The target was a TfoX N-terminal domain-containing protein from Rhodobacterales.

Target sequence: MRTQADIRAILERLAEAEPDLTVKGKKTPYLAVNGNMFAFIDPEAALCLRFAEADRAALAAQFGVGPVMQYGAVMRGYVALPSAVISDDARLTELFARCVDRARALKPKPTER

Starting antibody Fv, numbered sequentially along each chain: VH: QVQLQESGPGLVAPSQSLSITCTVSGFDLDDYHVNWVRQPPGKGLEWLGMIPFWGEESYNSALKSRLSISKDNSKSQVFLKMNSLHTDDTARYYCARSERVKFDYWGQGTTLTVSS VL: DIVLTQSPASLSASVGETVTITCRASGNIGNQLAWYQQKQGKSPQLLVYSASKLADGVPSRFSGSGSGTQYSLKINSLQPEDFGSYYCQHGNKDSSTFGGGTKLEIK

The predicted pose of the binder on its target:
């Protein structure tokens, strides 16, 4: 139903509501803060958000979804949001805010040597 | 045209630090991972680490305490730092682009000699 | 950590022969395996990825196969330019490793 471009537009709108967030990447659109990625769009147009592990486990169970996989490994902390959640603006906004808050609390990663 | 090119000091004394720069062109560091691989003279390839497009680097567990990888996407540069050099670190050092498992483009490599 | 055991370590063959190089993984790697050719004094070049997919520009006499823990690179009808070293490689977002290499020499 929704394409990667449709999900990218949604992610851009969510990012505009936050200071200093800009969607990066063309092949795999993503958001990072201080070098720590917390959101990306997979090849099947699923929006994947990163949470603390307890929250990840609870949300995955609630949505009935399995682990998020990329590059042959489990993407720790990520949940793929189902279509029903993407369509629910209040729910989506709340989940996005939670993952942003977690990401901003992480230790910055350097961008130079 | 996709290109990667390493530049480094060539010769370094033991116990000093190595810094090598990989300058890339023809692709965006927001879309691809960059790996560091070394090859001692007459020996095989050894993976050192990777910085993915999102920036959370990973390292060869045996060398992790001495390695640091970083990048500057705006300059199209990836950096390798290795501390506490030994003569065993003498090798050709490569950077290579990857998407998933495949390392599809490699630099020509730069030789590091660690000698007193 | 996955360990790749490549065999043989060296191999002599004549132009026109068919050779097979093997790569055994210490655990199931789900076709996340690539093969590289390295000629003396040159950078490695990708031959095969995802166990069996040929990289662009690689001659069809090269083929990769295998699954689970057992993988092979086959070179049909060897040409003079095929002599050199061959490496298998496995990796994911967290780590990567190379096999020990196979030196292919002209008989």

Every structure and binding outcome here came from prediction, and nothing was measured.

The first mutant was heavy-chain D31N/Y32I. D31 had hydrogen-bonded to the backbone of target K26 and K27 and rested against both, while Y32 lay against K27. We'd expect this variant to bind far more weakly than the parent sequence. It could not be placed confidently on the target. Losing a negative charge and an aromatic ring beside two lysines was a plausible cause.

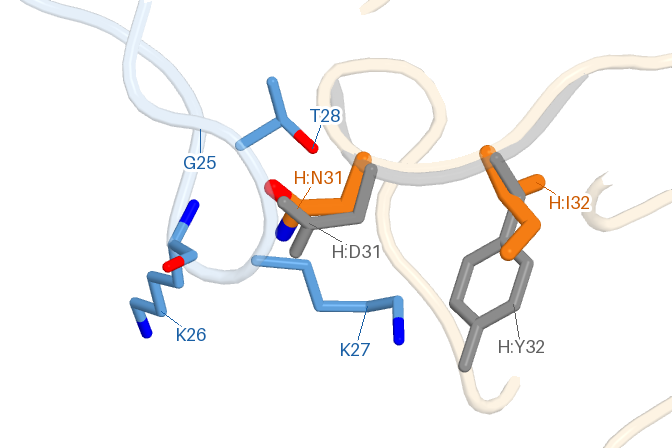
Heavy-chain D31N/Y32I is overlaid on the parent pose near target K26 and K27, with old side chains gray, new ones orange and target residues blue. Only one of the repeated predictions is pictured each time, with dashes for its possible hydrogen bonds; only those that persist from model to model count as bonds in the text.

In heavy-chain F53Y/E56D, the original F53 had contacted target T28 and Y30, its backbone hydrogen-bonding to Y30. E56 had a hydrogen bond to the target M37 backbone, a salt bridge to R50 and contact with K109. Predicted affinity fell sharply, and no reliable pose emerged. Both substitutions were conservative, but the added hydroxyl may have fitted poorly, or the shorter acid may have fallen short of its partners.

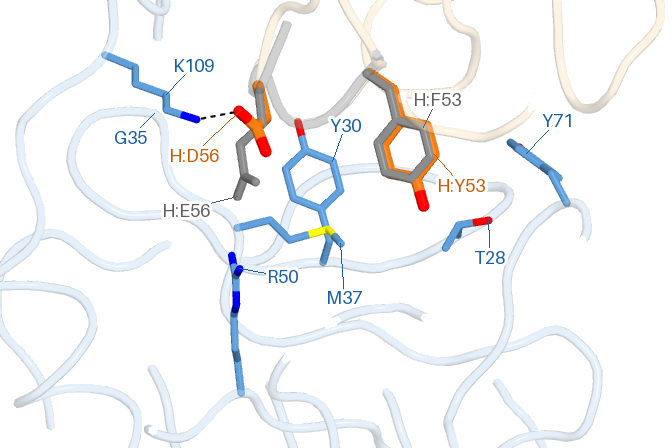
Heavy-chain F53Y/E56D is shown with target T28, Y30, M37, R50 and K109.

Heavy-chain D31S/F53L changed the aspartate at the target's K26–K27 loop and the ring against target T28 and Y30. The modelled result was a large loss of binding relative to the parent sequence. The binder's position became uncertain. Serine lacks the charge and leucine the flat face, and either could have mattered.

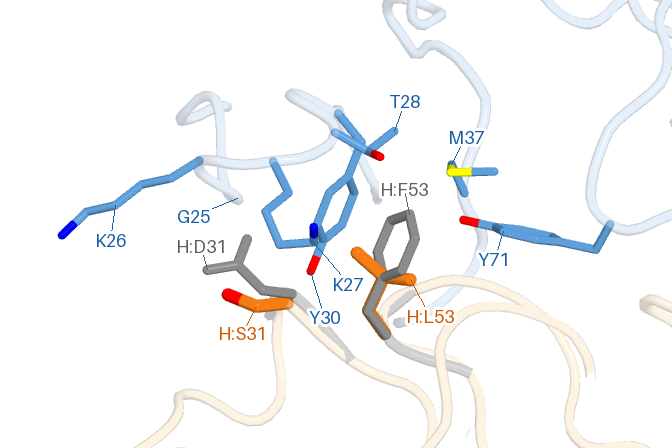
Heavy-chain D31S/F53L is overlaid on the parent pose beside target K26, K27, T28 and Y30.

Next came heavy-chain E57N with light-chain N92D. E57 had formed a salt bridge with target K109, and N92 had sat against target G72 and A73. The pair was predicted to impair binding. N57 made no lasting contact, although heavy-chain E56 picked up a salt bridge to K109. D92 only grazed A73, and light-chain K93 lost its backbone hydrogen bond to target Y71. A carboxylate may have suited this uncharged stretch poorly, though the lost E57 bridge could also have contributed.

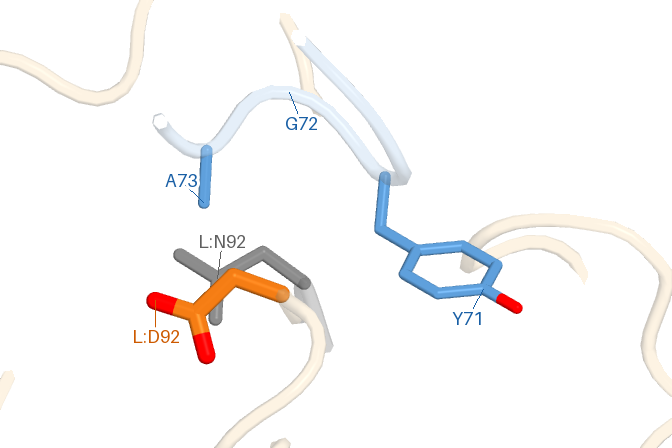
Light-chain N92D is shown with target Y71, G72 and A73.

Heavy-chain R100D was paired with light-chain K93I. R100 had leaned on target Y71, while K93 had touched Y71, A73 and M75 and shared a backbone hydrogen bond with Y71. Here we'd expect stronger binding than the parent's. D100 only brushed Y71 and G72, and I93 kept both the hydrogen bond and the contact with Y71. The contacts did not explain the gain, but shedding positive charge may have helped against a lysine-rich site. This mutant became the parent sequence.

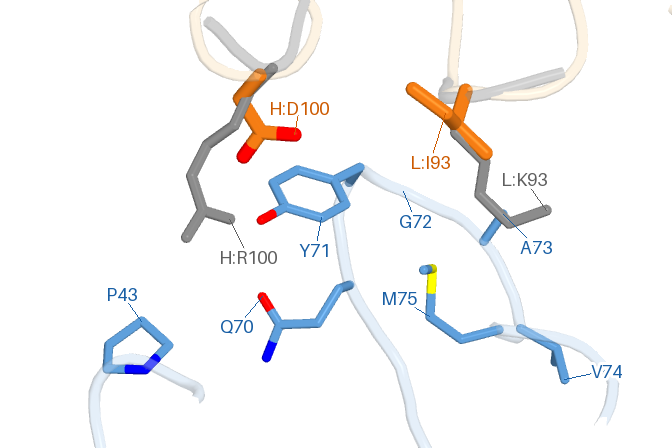
Heavy-chain R100D and light-chain K93I are shown with target Y71, G72, A73 and M75.

Heavy-chain F53I/W54E replaced neighboring aromatics. In the new parent, F53 touched target T28, Y30 and Y71, and W54 touched Y30, M37, Y71 and M75. Computed affinity dropped steeply, with no dependable pose. The likely trouble was removing both rings from a patch of tyrosines and methionines and putting a charge there.

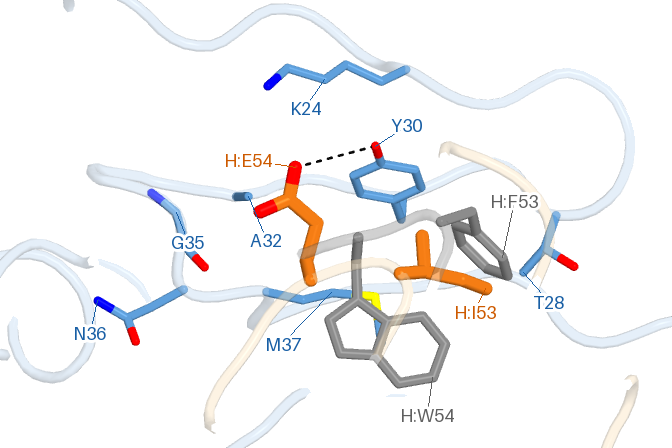
Heavy-chain F53I/W54E is shown with target T28, Y30 and M37.

Heavy-chain D31L/F53G altered the hydrogen-bonding partner of the target K26–K27 backbone and the ring against target T28, Y30 and Y71. Predicted binding came out far below that of the parent sequence. No clear docking position was found. Leucine's side chain cannot hydrogen-bond, and glycine leaves nothing to fill the ring's space, so both were suspects.

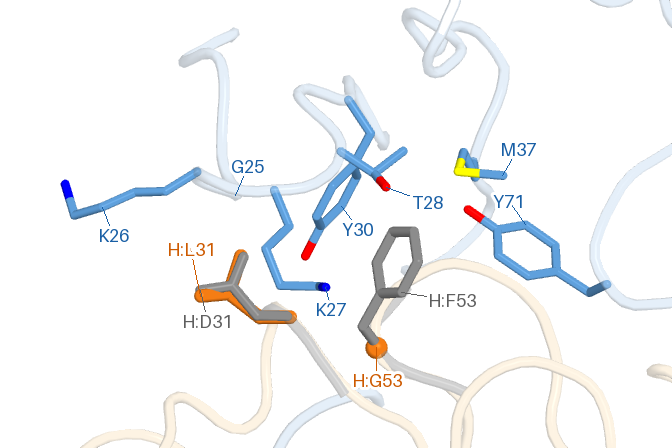
Heavy-chain D31L/F53G is overlaid on the parent pose near target K26, K27, Y30 and Y71.

In heavy-chain W54V/E56Y, the tryptophan had covered target Y30, M37, Y71 and M75, and the glutamate had engaged M37, R50 and K109. The prediction was that this pair badly impaired binding. The complex was too uncertain to read contacts from. Valine presumably covered much less of the hydrophobic patch, and tyrosine could not supply a salt bridge.

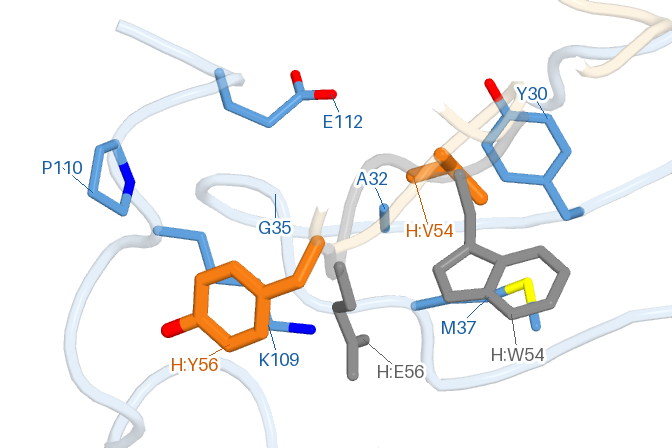
Heavy-chain W54V/E56Y is shown with target Y30, M37 and K109.

Heavy-chain F53R came with light-chain D94Y. F53 had rested on target T28, Y30 and Y71, whereas D94 had only skimmed A73. We'd expect much weaker binding than the parent's. R53 touched T28, hydrogen-bonded to its backbone and kept the backbone bond to Y30, but no longer lay against either tyrosine. Y94 contacted A73 and hydrogen-bonded to the target V74 backbone. Heavy-chain D30 and D31 added contacts, while heavy-chain E99 stopped resting on target K27 and light-chain I93 lost its bond to Y71. The new contacts apparently could not make up for those lost.

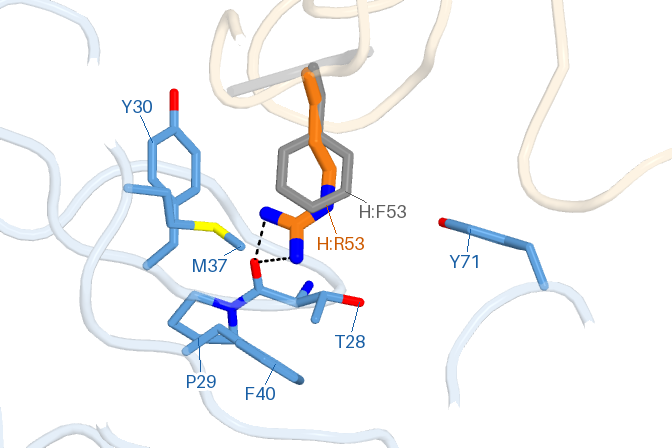
Heavy-chain F53R is shown with target T28, Y30 and Y71.

Heavy-chain F53D/E56I changed the ring beside target Y30 and Y71 and the acid paired with target R50. Modelled affinity fell a long way, and the binder found no convincing pose. The chemistry was probably reversed at both sites, with a charge facing aromatic rings and a hydrocarbon facing basic residues.

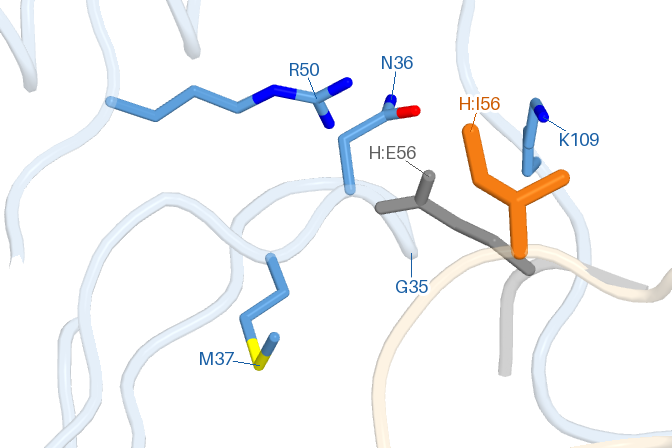
Heavy-chain E56I is overlaid on the parent pose near target M37, R50 and K109.

In heavy-chain E56M/D100S, E56 had engaged target M37, R50 and K109, while D100 had only brushed Y71 and G72. The computed result was a heavy loss of binding against the parent sequence. M56 still touched K109 but made neither the hydrogen bond nor the salt bridge, and S100 grazed Y71. The pose shifted, separating light-chain N92 from target G72 and A73, and heavy-chain F79 from target R113. This suggested that length could not stand in for the carboxylate at 56, although D100S removed a charge too.

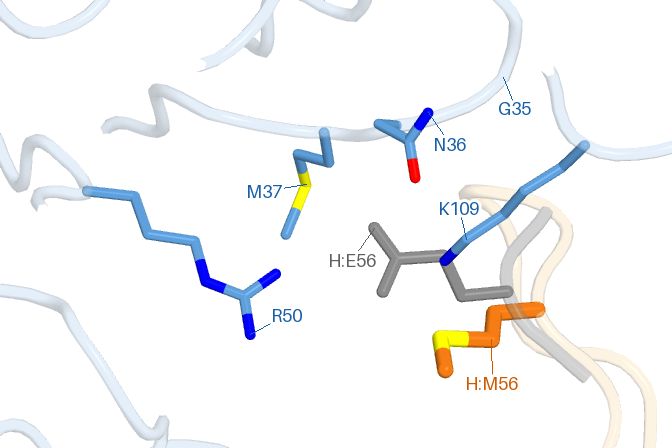
Heavy-chain E56M is shown with target M37, R50 and K109.

Heavy-chain D31T/F53Y revisited the contacts with the target K26–K27 backbone and with T28, Y30 and Y71. It was predicted to impair binding severely, and no trustworthy pose resulted. F53Y had now fared badly with two different partners, which cast suspicion on the hydroxyl, but threonine also removed the charge at 31.

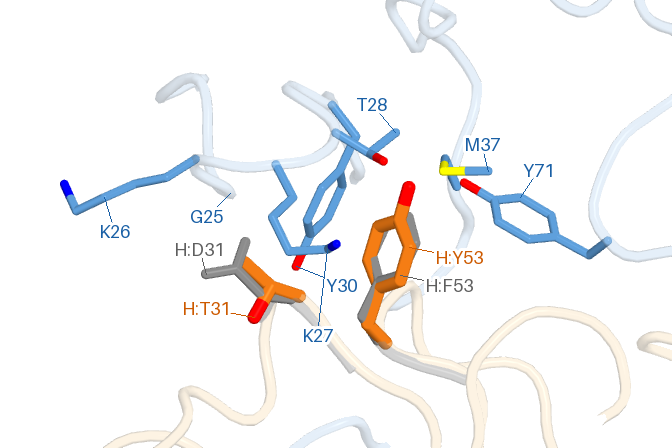
Heavy-chain D31T/F53Y is overlaid on the parent pose beside target K26, K27, Y30 and Y71.

Heavy-chain Y32A was combined with light-chain D94S. Y32 had lain against target K27, and D94 had made only glancing contact with A73. We'd expect binding far weaker than the parent's. Neither new residue held a contact. Heavy-chain E99 also stopped resting on K27, while heavy-chain F53 lost target Y71 and F79 lost target R113. The tyrosine may have helped hold K27 in place, though D94S could have shared the blame.

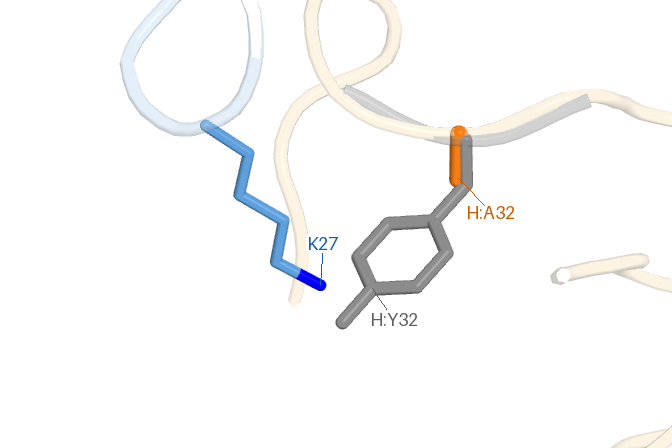
Heavy-chain Y32A is shown with target K27.

In heavy-chain H33F/V101T, H33 had contacted target Y71, and V101 had no steady contact. Predicted affinity rose. F33 stayed against Y71 and T101 just reached it. Heavy-chain E56 gained a salt bridge to target K109, while light-chain N92 lost contact with A73. A less polar ring may have suited the target tyrosine better, but the two effects could not be separated. This mutant became the parent sequence.

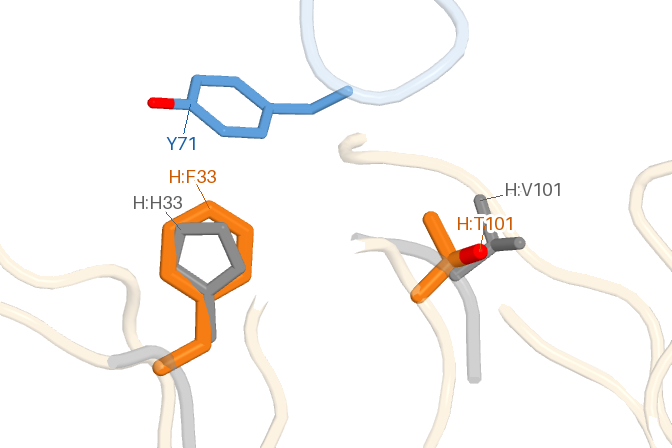
Heavy-chain H33F/V101T is shown with target Y71.

Heavy-chain S98Q/F103L changed two CDR-H3 residues that had no steady contact with the target. The modelled result was a gain in binding over the parent sequence. Neither new residue made a lasting contact either, but heavy-chain T101 now settled against target Y71. The effect was probably indirect, through the shape of the loop. Both substitutions were carried forward.

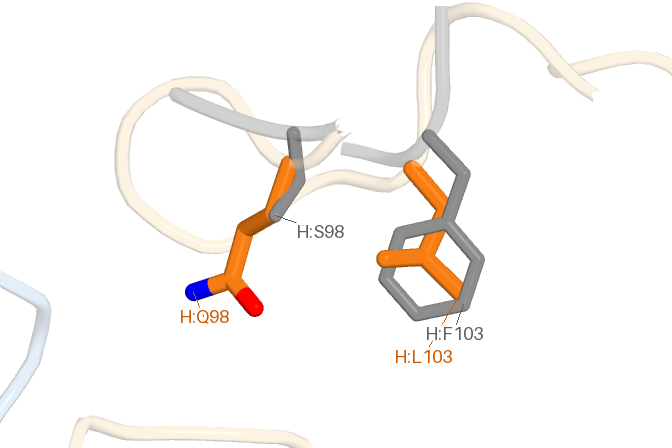
Heavy-chain S98Q/F103L is shown, with no target residue near enough to draw.

In heavy-chain D31T/F53E, D31 had hydrogen-bonded to the target K26–K27 backbone and touched K27, and F53 had contacted T28, Y30 and Y71. The pair was predicted to weaken binding greatly, leaving no credible pose. Removing an acid from beside the lysines and putting one beside the tyrosines probably suited neither patch.

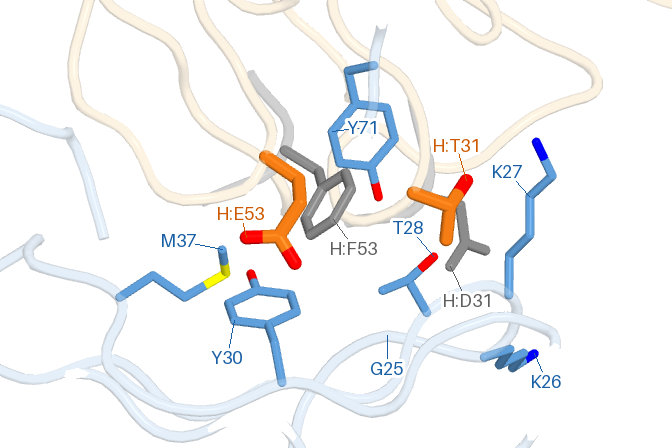
Heavy-chain D31T/F53E is overlaid on the parent pose near target K26, K27, Y30 and Y71.

The best design overall carried heavy-chain H33F/S98Q/R100D/V101T/F103L and light-chain K93I. It had a confidently modelled interface and was predicted to bind far better than the starting antibody.

Final sequence: VH: QVQLQESGPGLVAPSQSLSITCTVSGFDLDDYFVNWVRQPPGKGLEWLGMIPFWGEESYNSALKSRLSISKDNSKSQVFLKMNSLHTDDTARYYCARQEDTKLDYWGQGTTLTVSS VL: DIVLTQSPASLSASVGETVTITCRASGNIGNQLAWYQQKQGKSPQLLVYSASKLADGVPSRFSGSGSGTQYSLKINSLQPEDFGSYYCQHGNIDSSTFGGGTKLEIK

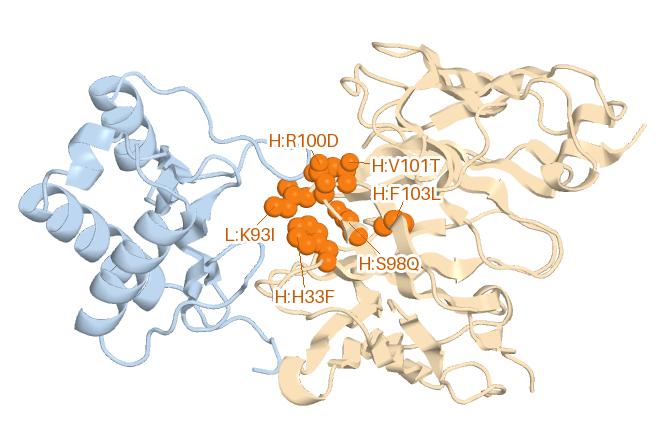
The final complex is shown with the target pale blue, the binder pale orange and the substituted side chains as orange spheres.

The predictions favored acids and an aromatic ring around the target's K26–K27 loop, with heavy-chain D31 bonding to its backbone, E99 pairing with K27 and Y32 lying against that lysine. On the patch formed by target Y30, M37 and Y71, they favored the rings of heavy-chain F53 and W54, with D30 hydrogen-bonding to Y30. They also favored glutamate at heavy-chain 56, which kept its hydrogen bond to the M37 backbone and its contact with K109, although its salt bridges came and went.

The room for improvement lay around target Y71. There the preferred design had heavy-chain F33 and T101 and light-chain I93, with no positive charge at heavy-chain 100 or light-chain 93. Neutral light-chain Q32 and N92 met target G72, and I93 kept the backbone hydrogen bond to Y71.

The predictions argued against neutralizing heavy-chain D31, shrinking Y32 or W54, shortening or neutralizing E56, or replacing F53, even with tyrosine. Every substitution was tested as part of a pair, so these preferences were inferred from recurring patterns and not established for any single residue.